The target is large ribosomal subunit protein uL30 from an unclassified Candidatus Heimdallarchaeota archaeon.

Target sequence: MSEDKVNQKAYAIIRLRGTVNRDYNLETTLKLLRLHKPNHCSIYPVNGPLEGMLRKSKDLVTWGEIDADTVEHLLKKRGELPGKQNKLTDEFVKANSEYKGIKDFAKAVASGDAKLTDIPELQPVFRLNPPKKGFKSLKYSTFQGGDLGYRGDEIKSLINRMA

Starting binder sequence: GELERKMEEFVRAFRINKVKSVKVYEKGDNATLNVYLKKGTKFTTGLKADFEQLFAYLILESEKNSVMTVYSSKGKELMHLAHKYHKKHQ

Modelled complex:
């Protein structure tokens, strides 16, 4: 039975723009959110403090509600552990958490019940490619026909073009 | 104060369940956040990442020069971050 509220899930957040000279404080905070470079993506449970941080960052990022299938795809394709070419595996998730594997963990992340940091050593960032077919505009919000800011469920299609 | 309540809200909202308490001290253009961990907490890479996010929230909400220090239950410094806030006015 569907009981879902769109805002009770997880946001995927993608950094779209590089350093802006006047935004030193915001640059520092984006780096602390693991968004060091354009096309880096992080996932967090939806909550009030996060909403506030995203609004302050709206000119540099895009975000929206991510589903379990997309989280699973990201984890399998882009999930990294410390070290070179050390990919996340079902075995690692099972050994280091209460989850039976990546799919199980992805469901919990997408529902907002788990954080990426709940798996020890999992890098809490996904390094994505530039999107197929490019961006519309990195100067305007999604409401203005560009790519910045909140995009709701459209985040899934953007991630699929970048993964 | 209000900034301390915001830091407490972040800890709760991001489910940083290993935190025993936080304390915030403000003086002039400076904000200091001390985080005290629960007994028996292992300071993992994941927990460090959570605290970097908390520090980002402190910077954005305080708009002040900010310092955060995370302490073990025995008082050992586990993590220290500082940021000099850049004001754009006048």
């Amino acid at each position: 039975m569907s009981e879902d509220k769109v805002n009770q899930k997880a946001y995927a957040i993608i950094r779209l723009r590089g350093t802006v000279n006047r935004d030193y404080n915001l640059e520092t905070t984006l780096k602390l959110l693991r968004l060091h470079k354009p096309n880096h993506c992080s996932i967090y449970p939806v909550n009030g403090p996060l909403e506030g941080m995203l609004r302050k960052s709206k000119d540099l990022v895009t975000w929206g509600e991510i589903d379990a299938d997309t989280v699973e795809h990201l984890l399998k394709k882009r999930g990294e552990l410390p070290g070179k070419q050390n990919k996340l595996t079902d075995e690692f998730v099972k050994a280091n958490s209460e989850y039976k594997g990546i799919k199980d963990f992805a469901k919990a992340v997408a529902s907002g019940d788990a954080k990426l940091t709940d798996i020890p050593e999992l890098q809490p960032v996904f390094r994505l490619n530039p999107p197929k077919k490019g961006f519309k505009s990195l100067k305007y919000s999604t409401f203005q026909g560009g790519d910045l800011g909140y995009r709701g469920d459209e985040i899934k299609s953007l991630i699929n073009r970048m993964a | 104060g209000e900034l301390e309540r915001k830091m407490e809200e972040f800890v709760r909202a991001f489910r940083i369940n290993k935190v025993k308490s936080v304390k915030v001290y403000e003086k002039g253009d400076n904000a200091t956040l001390n985080v005290y961990l629960k007994k028996g907490t292992k300071f993992t890479t994941g927990l460090k990442a959570d605290f970097e996010q908390l520090f980002a929230y402190l910077i954005l909400e305080s708009e002040k020069n900010s310092v955060m220090t995370v302490y073990s239950s025995k008082g050992k410094e586990l993590m220290h971050l500082a940021h000099k806030y850049h004001k754009k006015h006048q």

All structures and binding effects described here come from computation, not from measurement.

Step 1 introduces A13→G + Y57→K into the starting binder, which serves as the first baseline. A13, in the binder's first helix, rests against target N47 and P49, while Y57, in the second helix, lies against target P49 and M53. The double mutant is predicted to bind much more weakly and is set aside. It cannot be placed reliably on the target, so its contacts are unknown. Glycine tends to destabilize helices, and lysine replaces a broad ring with a flexible, charged chain beside nonpolar residues. Either could be responsible.

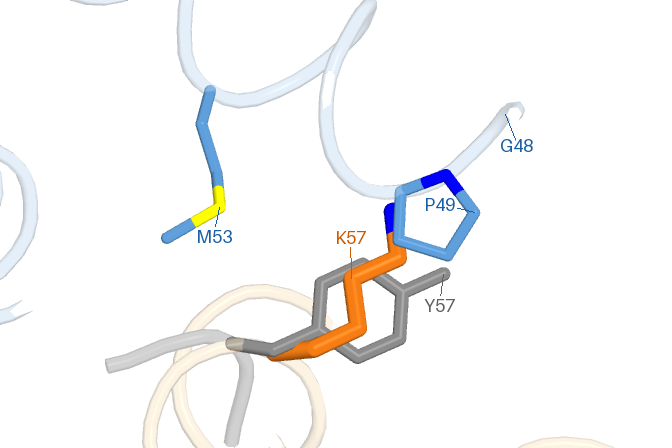
Y57→K near target G48, P49 and M53, with the old side chain in gray, the new one in orange and target residues in blue. In every panel, a dashed line is a polar contact in that particular model; only those that persist from model to model count as bonds in the text.

Step 2 tries I59→L in the second helix, where the isoleucine touches target T29. Although the two side chains are isomers, the variant is predicted to bind much more weakly, and I59 stays. The leucine meets target T28 instead. Binder H83 also shifts its hydrogen bond from target N25 to T28 and loses touch with Y24. Moving the branch point of the side chain may disturb how this part of the binder sits against the target helix.

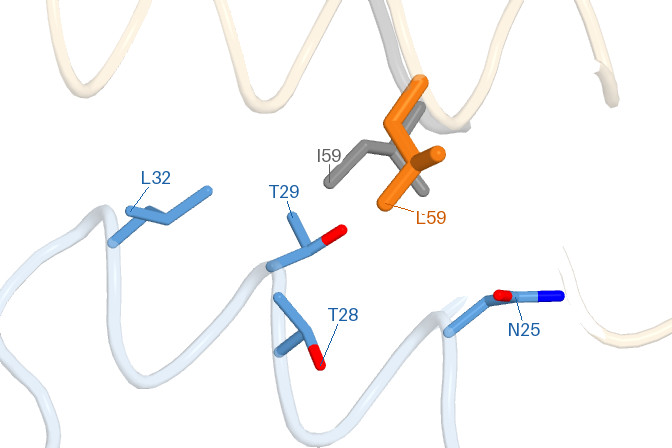
I59→L with target N25, T28, T29 and L32.

Step 3 makes T45→A, also in the second helix, at a threonine that only grazes target E121. Predicted binding is essentially unchanged, and the baseline stands. The alanine has no lasting contact with the target, and binder D50 slips away from target T117. Both of the original contacts appear to contribute little.

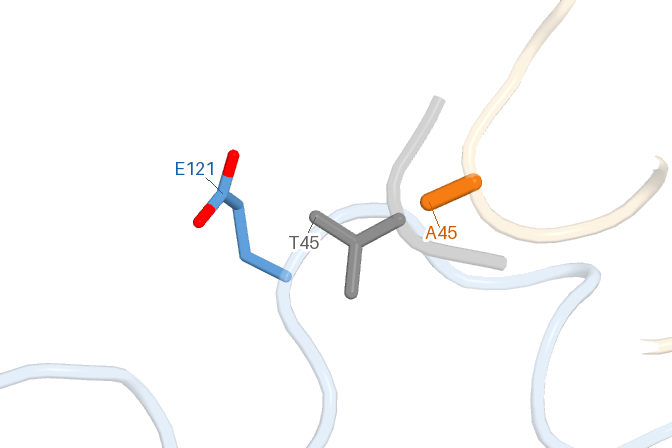
T45→A with target E121.

Step 4 tests E52→V. This second-helix glutamate leans on target L32 and forms a salt bridge with R34 in a target loop. With valine, the binder is predicted to bind more weakly, so the mutation is dropped. V52 keeps neither interaction, and binder F55 and A56 lose contact with target L32 and T29, respectively. A new hydrogen bond from the backbone of binder A49 to R34 does not seem to make up for the missing negative charge.

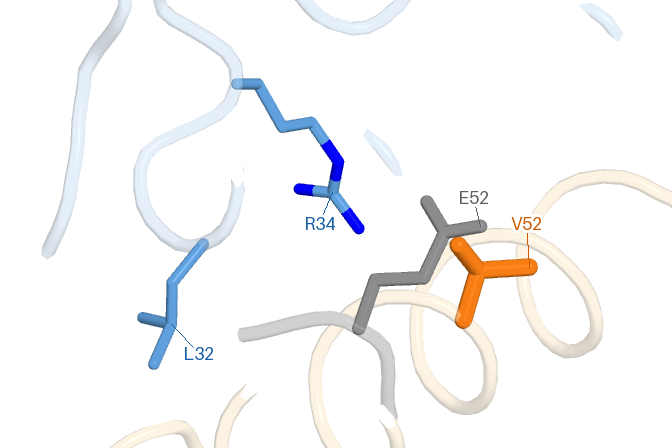
E52→V with target L32 and R34.

Step 5 combines Q53→M + H83→Y. Binder Q53, in the second helix, touches target L33 and Y44 and hydrogen-bonds to the latter. H83, on the binder's fourth strand, sits against target Y24, N25 and T28, with a hydrogen bond to N25. The pair is predicted to bind about as tightly as the baseline and is not adopted. The methionine preserves the packing without the hydrogen bond. The tyrosine gives up Y24 but still bonds to N25, as binder Y85 now does too. Both positions may tolerate substitution, or a gain may offset a loss.

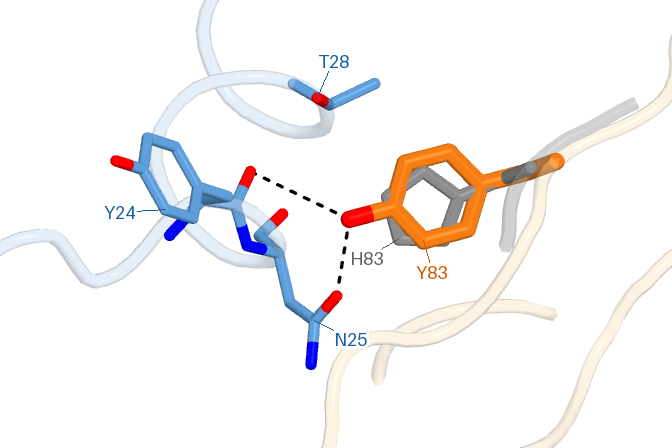
H83→Y with target Y24, N25 and T28.

Step 6 makes E52→I + E61→Q. Both glutamates belong to the second helix: E52 touches target L32 and pairs with R34, and E61 pairs with target K56. The result is predicted to bind more weakly, and both glutamates remain. I52 still reaches L32, but its salt bridge is gone, and Q61 makes no steady contact. Binder E63 takes over the pairing with K56, which suggests that R34 is the harder loss to cover, although this step cannot separate the mutations.

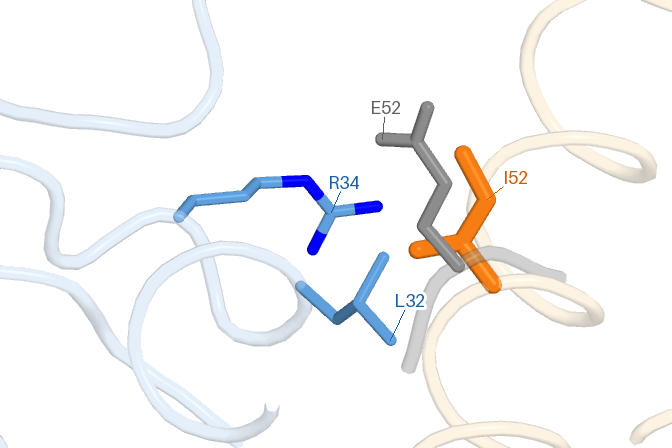
E52→I with target L32 and R34.

Step 7 pairs E9→Y + L60→V. E9, in the first helix, touches target P49. L60, in the second, nestles among target T29, M53 and K56, and its backbone accepts a hydrogen bond from K56. This variant is predicted to bind more weakly and is discarded. Y9 keeps P49 and adds a hydrogen bond to target D4, but V60 loses both T29 and the backbone bond, and binder I59 also leaves T29. Valine may be too short for this site, though the tyrosine could share the blame.

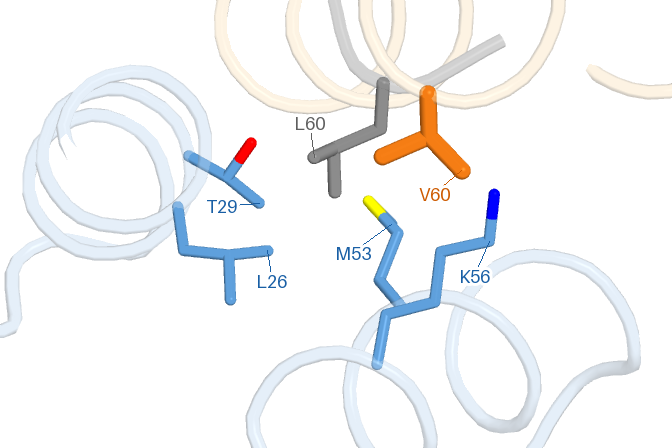
L60→V with target L26, T29, M53 and K56.

Step 8 examines Y57→W, enlarging the ring that lies against target P49 and M53. The tryptophan variant is predicted to bind more weakly, so tyrosine is retained. W57 touches the same residues, but elsewhere on the second helix D50 parts from target T117, I59 from T29, and E61 from K56. The bulkier ring probably nudges the helix out of position without finding new surface to cover.

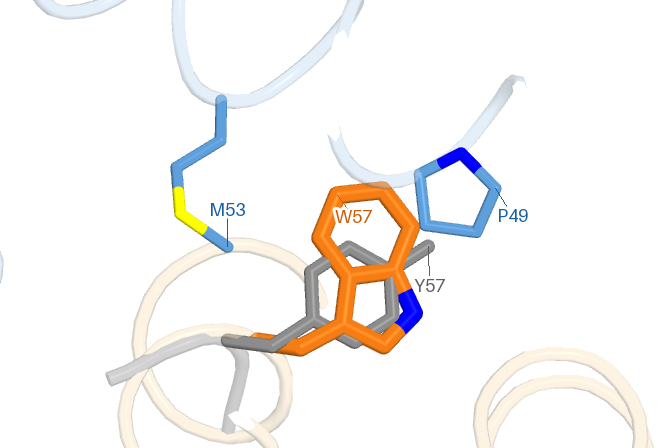
Y57→W with target P49 and M53.

Step 9 makes F14→M in the first helix. The phenylalanine contacts target Y44, N47 and L50, and its backbone hydrogen-bonds to target K115. The mutant is predicted to bind more tightly and becomes the new baseline. M14 only brushes N47 and K115, and binder E9 and A13 lose target P49, while binder F10 settles against target P49 and M53. A slimmer, flexible side chain may let the helix seat differently, but the contacts alone do not clearly explain the gain.

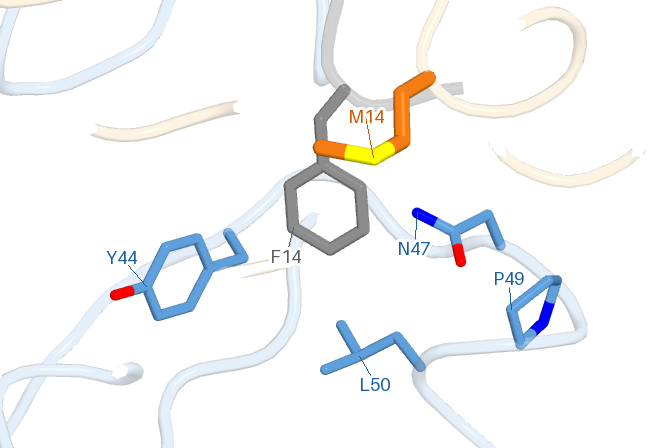
F14→M with target Y44, N47, P49 and L50.

Step 10 adds A49→F + F55→Y to the baseline, which now carries M14. In the second helix, A49 makes only glancing contact with target R34 and T117, and F55 rests on target L32. The combination is predicted to bind more weakly and is not kept. F49 spreads over target R34, T117 and P124, and Y55 stays on L32, so the contacts offer no obvious explanation. The new ring might crowd R34, or the hydroxyl might be poorly suited to a nonpolar spot.

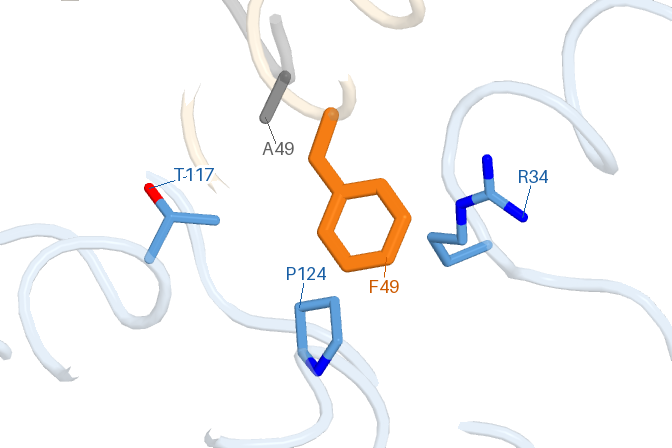
A49→F with target R34, T117 and P124.

Step 11 tries L81→R on the fourth strand, where the leucine just reaches target L32. Arginine here is predicted to make the binder bind much more weakly, and the baseline is unchanged. R81 makes no stable target contact, and the loss of so light a touch hardly accounts for the effect. The leucine may instead support the binder's own nonpolar packing, which a charged group would upset.

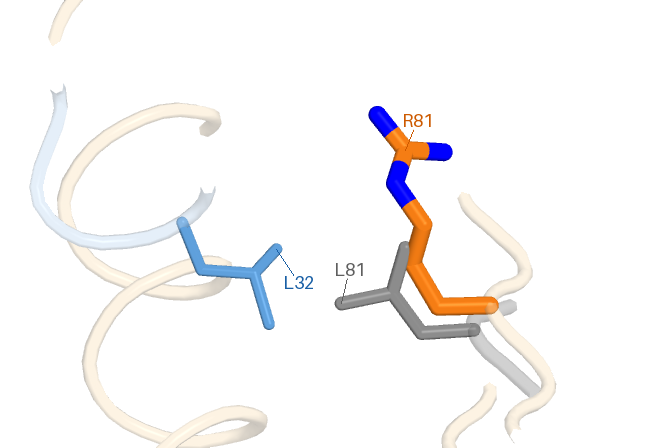
L81→R with target L32.

Step 12 changes neighbors in the second helix, I59→V + L60→M. In the current baseline, I59 touches target T29, and L60 touches target L26, T29, M53 and K56, with its backbone bond to K56. Conservative as they look, the mutations give a design predicted to bind much more weakly, and neither is carried forward. V59 hardly reaches T29, M60 loses L26, and binder F10 leaves target M53. Together with steps 2 and 7, this suggests that side-chain shape matters here as well as hydrophobicity.

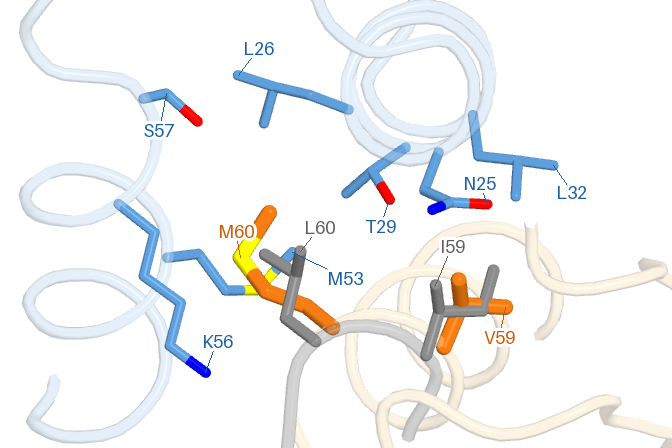
I59→V + L60→M with target N25, L26, T29, L32, M53, K56 and S57.

Step 13 makes A49→D + H83→Y. Binder A49 skims target R34 and T117, while H83 touches target N25 and T28 and hydrogen-bonds to N25. The pair is predicted to bind much more weakly and is rejected. D49 gains a salt bridge with R34 and contact with T117, and Y83 keeps T28 and the hydrogen bond, but binder F55 loses target L32 and F10 loses target M53. Since Y83 was tolerated in step 5, suspicion falls on the aspartate, which might compete with binder E52 for R34. The baseline and the accompanying mutation differ, however, so this is uncertain.

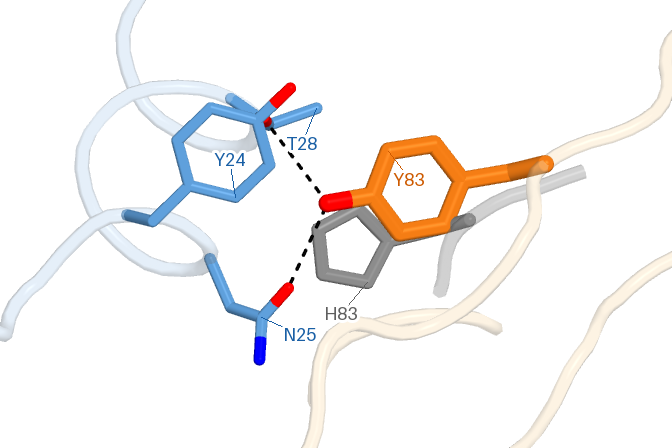
H83→Y with target Y24, N25 and T28.

Step 14 tests E52→I alone, replacing the glutamate that touches target L32 and pairs with R34. The design is predicted to bind much more weakly, and E52 remains in the baseline. The isoleucine keeps L32, and the salt bridge is the only contact lost. This is the clearest sign that the position needs a negative charge facing R34, though the poorer helix-forming tendency of isoleucine and valine may also contribute.

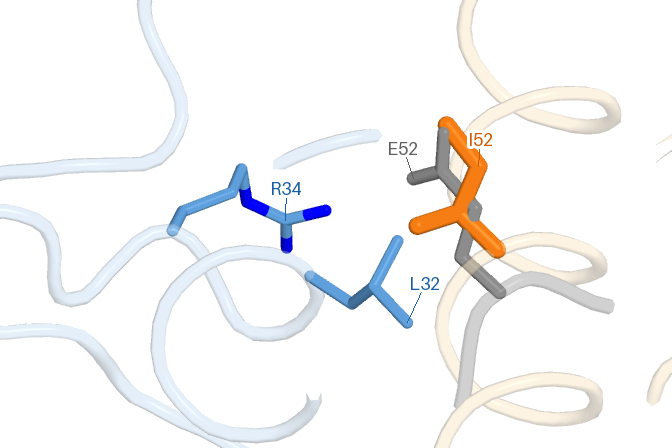
E52→I with target L32 and R34.

Step 15 combines R15→L + E52→D. R15, in the loop after the first helix, hydrogen-bonds to the backbone of target G112, and E52 contacts target L32 and R34. The double mutant is predicted to bind more tightly and takes over as the baseline. L15 has no steady target contact, while D52 keeps both L32 and the salt bridge. Binder M14 now rests against target N47, and binder Q53 hydrogen-bonds to N47 and touches target M53, although binder F10 loses M53 and I59 loses T29. The shorter acid may draw the helix closer, but neither mutation can be credited alone.

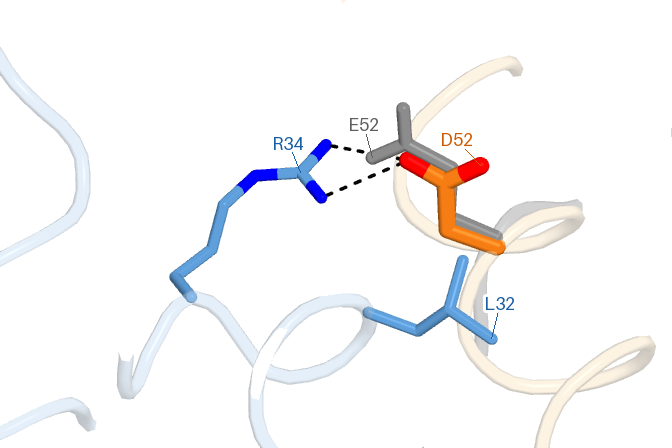
E52→D with target L32 and R34.

The best design overall carries F14→M + R15→L + E52→D. It is predicted to bind much more tightly than the starting binder, with a confidently modelled interface.

Final binder sequence: GELERKMEEFVRAMLINKVKSVKVYEKGDNATLNVYLKKGTKFTTGLKADFDQLFAYLILESEKNSVMTVYSSKGKELMHLAHKYHKKHQ

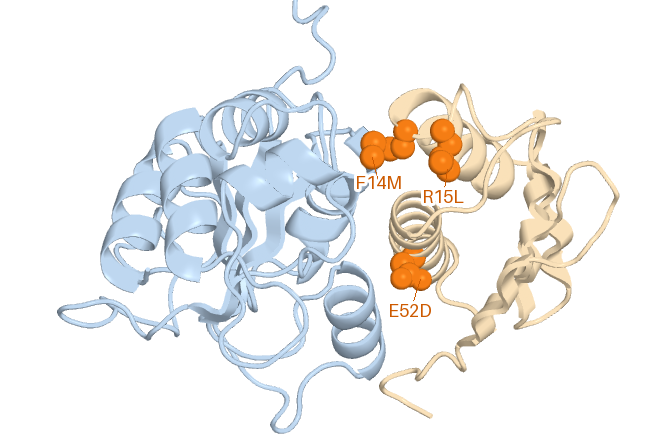
The whole final complex, with the target in pale blue, the binder in pale orange and the side chains that differ from the start as orange spheres.

For this target, the predictions favor a binder whose second helix lays well-fitted, largely nonpolar side chains along the target's helices. Binder F55 and A56 cover target L32, Y57 covers target P49 and M53, and L60 fits among target L26, T29, M53 and K56. Acids flank this patch. Position 52 has the strongest support, with aspartate or glutamate facing target R34, while D50 and E61 pair with target K115 and K56. On one side, binder E9 and F10 meet target P49, and M14 and Q53 meet N47, with methionine preferred to phenylalanine at 14. On the other, binder H83, Y85 and H86 supply rings and hydrogen bonds around target Y24 and N25.

The predictions also favor keeping I59 and L81, despite their limited direct contact with the target. They argue against branched nonpolar residues at 52, tryptophan at 57, leucine at 59 and arginine at 81. Less certainly, because these mutations came in pairs, they discourage glycine at 13, lysine at 57, valine at 59, replacing L60, and putting a large or acidic residue at 49 even when it adds contacts.